Changing a minibinder against a Jeotgalibacillus protein

The target was the probable molybdenum cofactor guanylyltransferase from Jeotgalibacillus.

Target sequence: MIGAVLAGGESRRFGRPKAFADWDGTPFYERAVDALNPVCDEVVLSVRKDQLGDFSEFKGKRITDLAPYESCGPLGGLYALMEQTGGDTVLTLPCDMPLFTACDAQKLKAYFEQSDLQALIPSVNGRLQPLSAIYAASCMPVITAQLEHGNFRMKSFFDQVKWKEIPHTELGIAEEAFSNINDQQTYEHLKRTAQRRRTDGTD

Starting binder: MSEEEKEERELQQEIYKLMRKIRKKAKDEPGMSFQFSFIEEEVDYGVATISDDKEFLEFLKFMLELVKEFDKELEKYLEEKRKQ

Backbone model:
Amino acid sequence: MIGAVLAGGESRRFGRPKAFADWDGTPFYERAVDALNPVCDEVVLSVRKDQLGDFSEFKGKRITDLAPYESCGPLGGLYALMEQTGGDTVLTLPCDMPLFTACDAQKLKAYFEQSDLQALIPSVNGRLQPLSAIYAASCMPVITAQLEHGNFRMKSFFDQVKWKEIPHTELGIAEEAFSNINDQQTYEHLKRTAQRRRTDGTD
Amino acid sequence: MSEEEKEERELQQEIYKLMRKIRKKAKDEPGMSFQFSFIEEEVDYGVATISDDKEFLEFLKFMLELVKEFDKELEKYLEEKRKQ
Repeated sequence: MIGAVLAGGESRRFGRPKAFADWDGTPFYERAVDALNPVCDEVVLSVRKDQLGDFSEFKGKRITDLAPYESCGPLGGLYALMEQTGGDTVLTLPCDMPLFTACDAQKLKAYFEQSDLQALIPSVNGRLQPLSAIYAASCMPVITAQLEHGNFRMKSFFDQVKWKEIPHTELGIAEEAFSNINDQQTYEHLKRTAQRRRTDGTD
Repeated sequence: MSEEEKEERELQQEIYKLMRKIRKKAKDEPGMSFQFSFIEEEVDYGVATISDDKEFLEFLKFMLELVKEFDKELEKYLEEKRKQ
């Protein structure tokens, strides 16, 4: 299973890339790598082409969108990820979810490995999390064929694979693990929440 | 491919091409870059999750207009900044 940190987004604070926003002195992309390393055989960074130099300190593989699917949305991004990682099963994680831990990744992986699913998509209060999800290697032929026919629609992909929405409560993953850092106020709130959870002995 | 499916594909490609162009123009503008990130997330989420065909086409048309409006505001902002 390949872990894929989605590090190509922009920071909503200070105009820096999201990947380099920090959390207790740890950049968000490093935190996401640390969440996936214990549960994945390899961790890769998905970045924009203009950011390749920004991640020179990361020793793993850095991947980018691939022509001709650079403007095809999420399906094109998934194709690029799987093509550049040998078509293996992937666990994706956006770097702006700093509360998503290795324990959370293990719960998602364990559920997937006990299933016969081709995709496992968490939900939080009915809102799908398709970027914090698992996509089986067997999705690759479906994605490739669909893109070659000029169909970029994610619904069409999901209609062709065995997939499941799974509520975060059924996974035993806290709602806060899926919280995106969108602004300074949200950042400070979630940082205080994480600190309280550590001092209370909960994690 | 149906006419509706062709329209959807073309709209989606136009949105993502324009968003990439905007992102390049805004890379050194923290305020504009920040505001644009909300639009990018809305586009990505809707494209990933909307299943109803009519709702999806309406979403793409709405988002394209929103992205175009942001591009106009960004161009106005950049032109005004160059005159300082």

Every structure and every verdict on binding here came from computation, not measurement.

The first mutant was R20H/P30I/D44L. In the binder's first helix, Arg20 formed a salt bridge with target Glu70 and a hydrogen bond with Ser71; in its second, Pro30 and Asp44 only grazed the target. This was a far poorer predicted binder, with no reliable pose. Losing the arginine's bonds may have contributed.

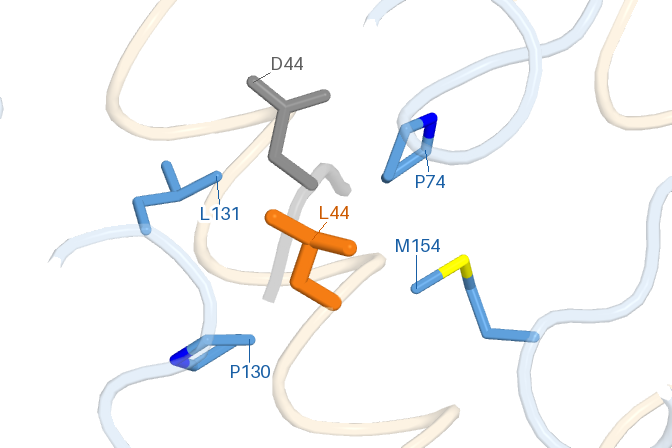
D44L overlaid on the parent pose near target Pro74 and Met154, with the old side chain gray, the new one orange and target residues blue. Here and below, any dashes link polar atoms that lie close in one sampled model; only those that persist from model to model count as bonds in the text.

R9Y/P30F/Y45L replaced Pro30 along with Arg9, which lay against target Gly150 and Phe152, and Tyr45, which touched target Arg127 and bonded to the Leu128 backbone. The result was a much poorer predicted binder. It could not be placed confidently, leaving the cause unclear.

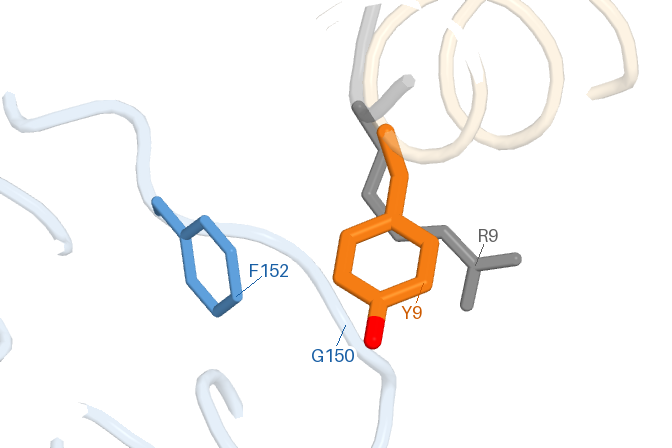
R9Y beside target Gly150 and Phe152.

D52W changed a binder loop residue that brushed target Arg153. Alone, it made a far poorer predicted binder with no dependable pose. Perhaps the loop could not accommodate so large a ring.

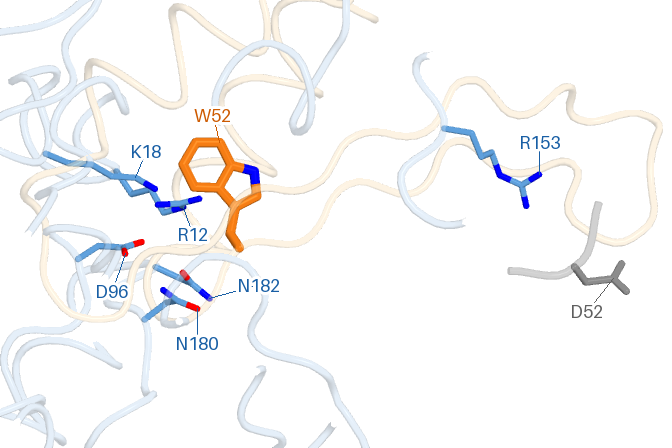
D52W overlaid on the parent pose, with target Arg12, Lys18 and Arg153.

E41Q removed a second-helix charge that paired with target Lys18 but sat near the like-charged Asp96. Predicted binding was about the same. The glutamine scarcely reached either, so lost attraction and relieved repulsion may have cancelled.

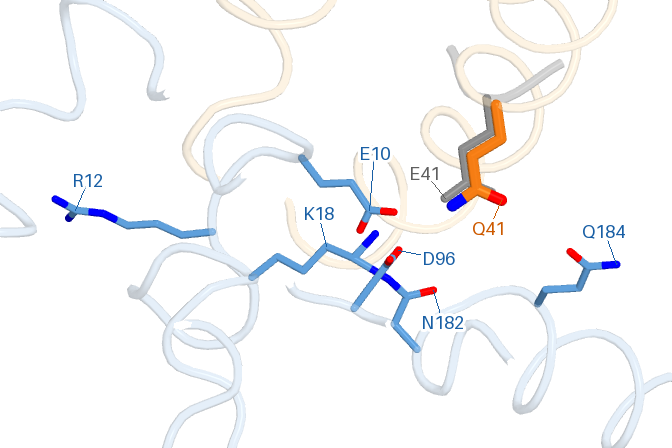
E41Q near target Lys18 and Asp96.

F34W/S37G altered the same helix, where Phe34 rested on target Arg12 and Ser37 had no lasting contact. This far better predicted binder became the parent sequence. Trp34 covered target Ser11 as well as Arg12, the pose shifted, and binder Gln12 gained hydrogen bonds to target Asn151 and the Arg153 backbone. The broader ring plausibly helped reseat the binder, although the changes came together.

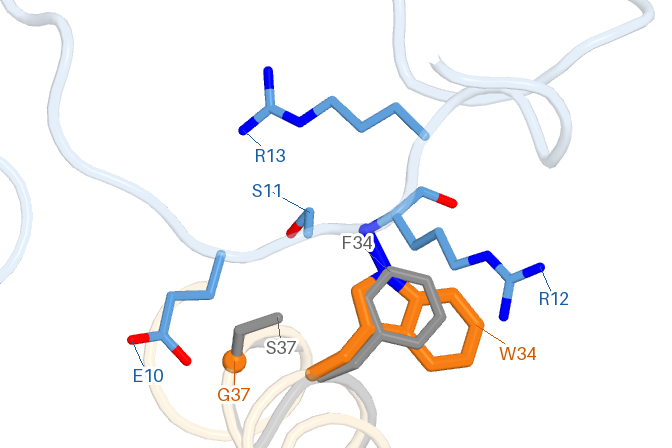
F34W/S37G near target Ser11 and Arg12, with the old binder overlaid on the new pose.

Q12W/F56E replaced that hydrogen-bonding glutamine and the third helix's Phe56, which leaned on target Arg153. The mutant was a far poorer predicted binder and lacked a credible pose. Crowding by tryptophan, loss of the phenyl ring, or both could have been responsible.

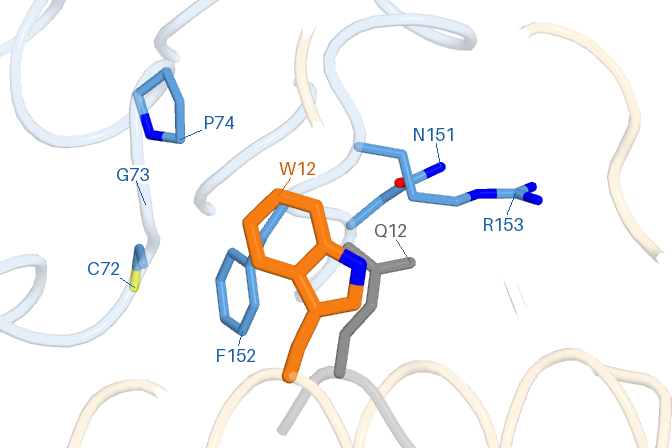
Q12W among target Asn151, Phe152 and Arg153.

R9D/D44E/D53H spanned all three helices. Binder Arg9 had touched target Asn151, Asp44 had touched target Pro74, and Asp53 had paired with target Arg153. A much poorer predicted binder resulted. Glu44 kept its contact and Asp9 formed a salt bridge to target Arg153, but His53 hardly reached that arginine, and the shifted pose cost binder Gln12 two hydrogen bonds. The new bridge apparently could not replace the old arrangement.

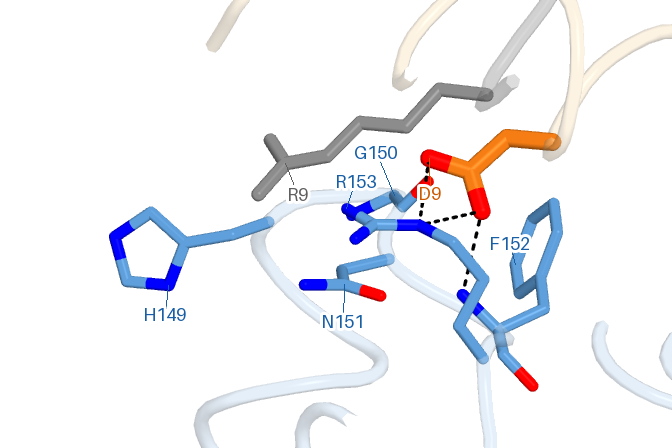
R9D beside target Phe152 and Arg153.

E8Q/R23D changed two first-helix charges: Glu8, paired with target Arg153, and Arg23, close to the like-charged target Arg48. It was a far poorer predicted binder. Asp23 gained a salt bridge to target Arg48 while Gln8 lost its own, and the pose moved. The trade may have drawn the binder into a less favorable position.

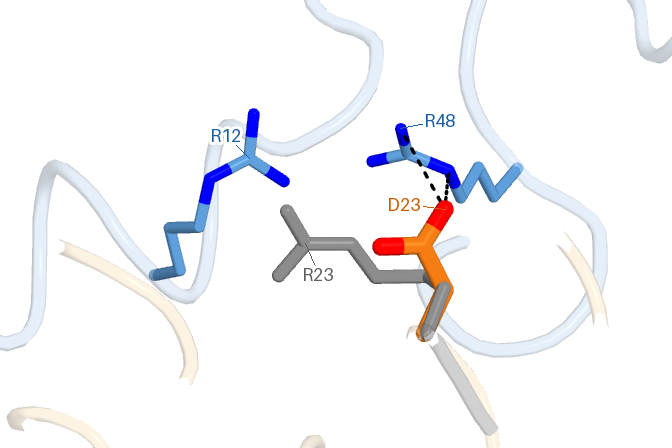
R23D with target Arg12 and Arg48, the old binder overlaid on the new pose.

Next came Y16S/V47Y/F56E. Binder Tyr16 had covered target Ser71 through Gly73 and Phe152, while binder Val47 and Phe56 had met target Phe152 and Arg153, respectively. This too was a far poorer predicted binder. Ser16 bonded to the target backbone, Tyr47 reached target Cys72 and Gly73, and Glu56 paired with target Arg153 as binder Glu8 let go. These contacts probably could not repay the loss of two well-placed rings.

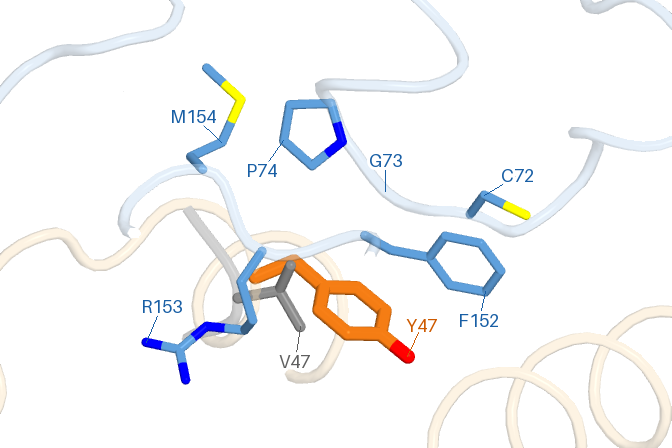
V47Y among target Cys72, Gly73 and Phe152.

F38D replaced a second-helix ring that lay on target Ser11. The mutant was a better predicted binder and became the parent sequence. Asp38 formed a salt bridge with target Arg12, suggesting that an acid suited this arginine-bearing loop better than a hydrophobic ring.

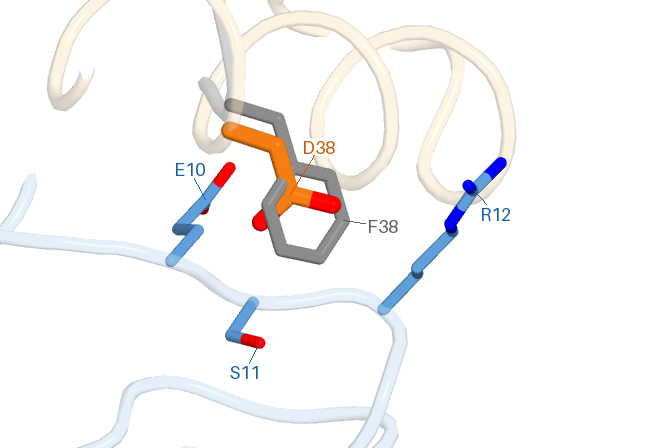
F38D beside target Ser11 and Arg12.

In Q12M/A48S, the binder gave up Gln12, bonded to target Asn151 through Arg153, and Ala48, which touched target Met154. It was a comparable predicted binder and was not kept. Met12 lay against target Phe152 and Arg153, and Ser48 against target Pro130, so packing may have substituted for hydrogen bonds.

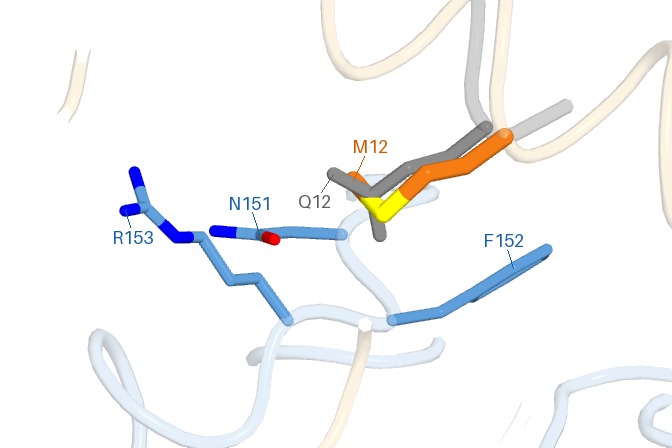
Q12M with target Asn151, Phe152 and Arg153.

R9I/S51T/K54E followed. Binder Arg9 had bonded to the backbone of target His149, Ser51 in the loop had contacted target Arg153 and Lys155, and Lys54 had no regular partner. This better predicted binder became the parent sequence. Ile9 rested on target Asn151, Thr51 kept the serine's contacts and added target Leu128, and Glu54 stayed free. Extra nonpolar packing was a likely contributor, though no change was tested alone.

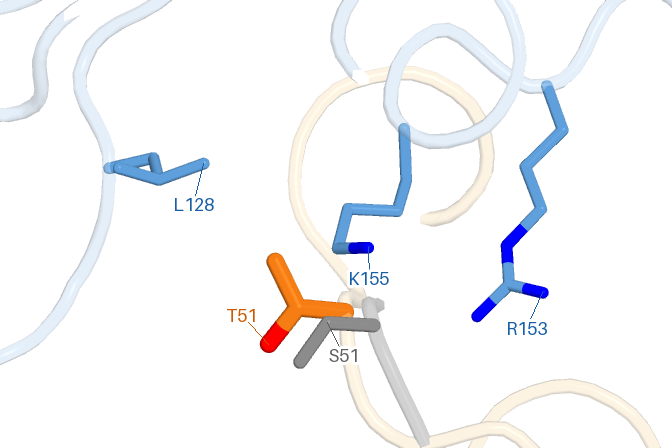
S51T near target Leu128, Arg153 and Lys155.

R20Q/A48E changed binder Arg20, now bonded to the backbone of target Ser71, and Ala48, against target Met154. It gave a poorer predicted binder. Gln20 lost the hydrogen bond, and Glu48 sat among target Pro74, Leu131 and Met154, probably an unfavorably nonpolar setting for a charge.

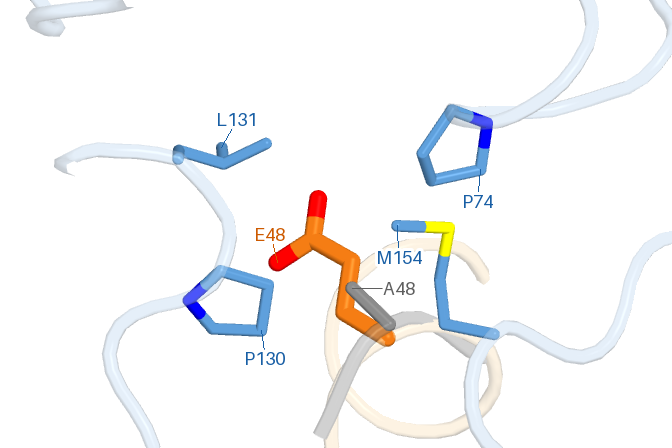
A48E among target Pro74, Leu131 and Met154.

E8H/R23L/I50L altered binder Glu8, paired with target Arg153; Arg23, against target Arg48; and Ile50, whose backbone bonded to target Arg153. Predicted binding hardly moved. Leu50 kept the backbone bond, while His8 and Leu23 only skimmed the target. Relief of the repulsion between arginines may have offset the lost salt bridge.

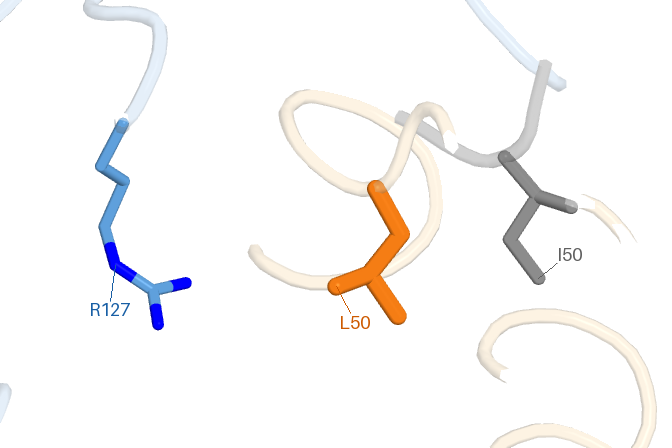
I50L near target Arg127.

E58A/V67A trimmed two third-helix residues without persistent target contacts. The mutant was a similar predicted binder, presumably because the alanines also stayed clear of the interface.

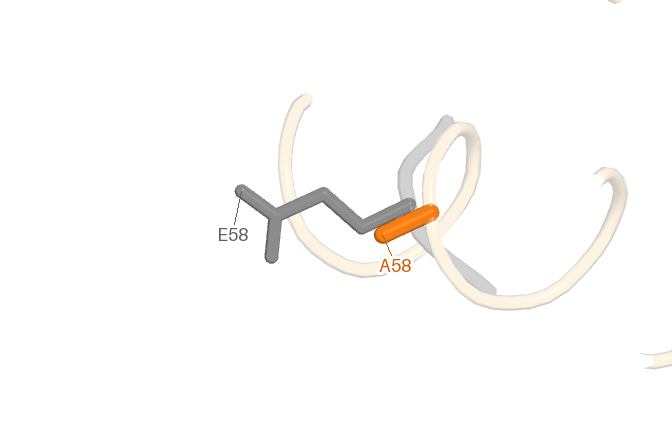
E58A, with no target residue near enough to draw.

T49Y/I50Q/F56A replaced binder Thr49, on target Pro130, and Ile50 and Phe56, both engaging target Arg153. It was a poorer predicted binder. Tyr49 spread over target Leu128 through Leu131, but Gln50 lost the backbone bond and Ala56 lost contact. Disturbing the grip on the arginine likely outweighed the added packing.

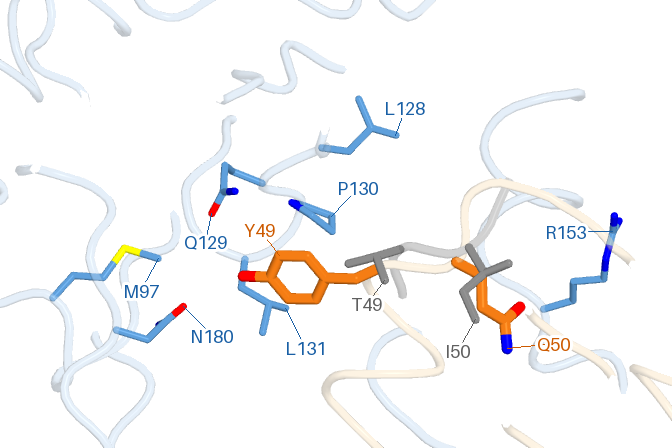
T49Y/I50Q with target Leu128, Pro130 and Arg153.

R23D/G37S changed binder Arg23, still against target Arg48, and restored serine where Gly37 grazed target Glu10 and Ser11. The result was a roughly equal predicted binder. Asp23 found no stable partner and Ser37 made little contact. This suggested that Trp34, more than Gly37, had driven their earlier gain.

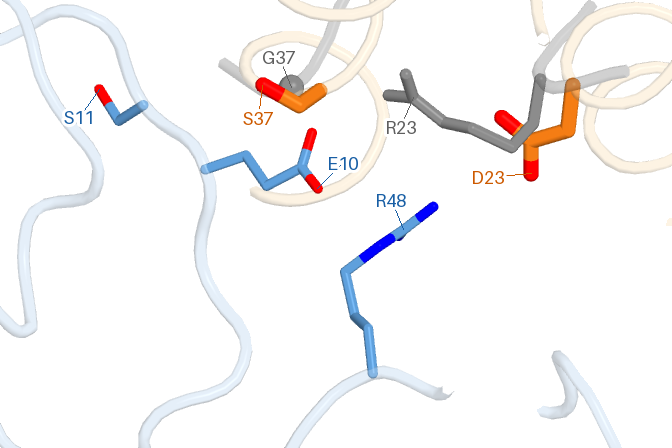
R23D/G37S with target Glu10, Ser11 and Arg48.

A48N/T51K/D53W replaced binder Ala48, on target Met154; Thr51, on target Leu128 and Lys155; and Asp53, paired with target Arg153. It was a far poorer predicted binder. Asn48 entered the nonpolar patch and Lys51 paired with target Glu165, but target Arg153 lost its salt bridges to binder positions 8 and 53 and its bond to the binder's Asp52 backbone. Those losses probably dominated.

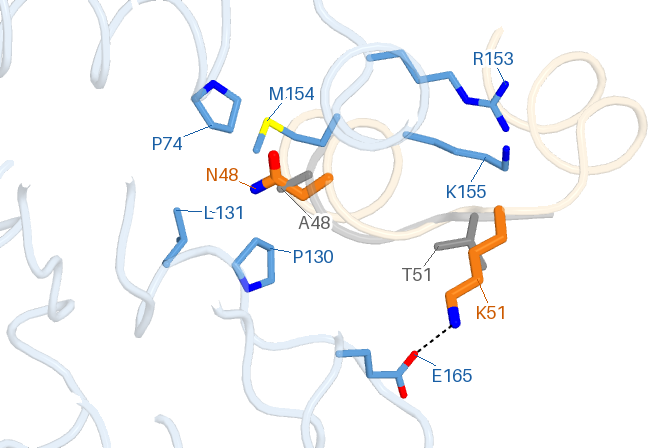
A48N/T51K near target Pro130, Met154, Lys155 and Glu165.

The best design therefore carried R9I/F34W/S37G/F38D/S51T/K54E and was a far better predicted binder than the start, with a confidently modelled interface.

Final sequence: MSEEEKEEIELQQEIYKLMRKIRKKAKDEPGMSWQFGDIEEEVDYGVATITDDEEFLEFLKFMLELVKEFDKELEKYLEEKRKQ

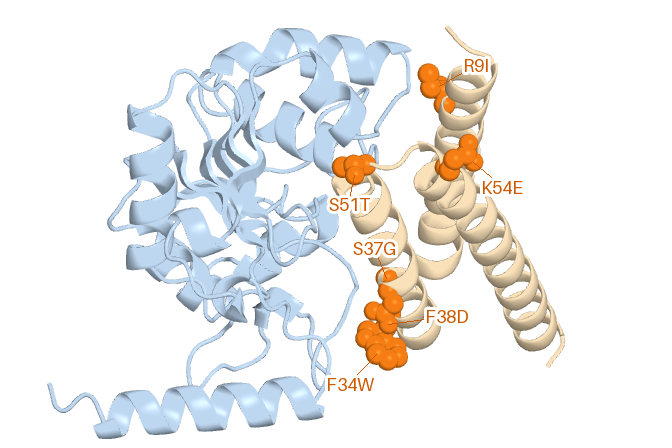
The final complex, with the target pale blue, the binder pale orange and the changed side chains as orange spheres.

Above all, the predictions favored surrounding target Arg153 with the binder's acidic Asp53 and Glu8, aromatic Phe56, and the backbone of residues 50 to 52. Every mutant that replaced Asp53 or Phe56 fared worse, though always alongside other changes, whereas Glu8 was once replaced without cost. Nearby, they favored binder Tyr16 against target Gly73 and Phe152, Arg20 bonded to target Ser71, and glutamine or methionine at binder position 12.

At target Arg12, they favored a broad ring at binder position 34 and an acid at 38, although that salt bridge did not persist in the final model. Branched Ile9 and Thr51 belonged to a favorable combination, and a small residue appeared to suit binder position 48. The things to avoid, by these predictions, were tryptophan at binder position 52, probably also a bulky ring at 12 or a charge at 48, and new contacts bought by dismantling the network around target Arg153.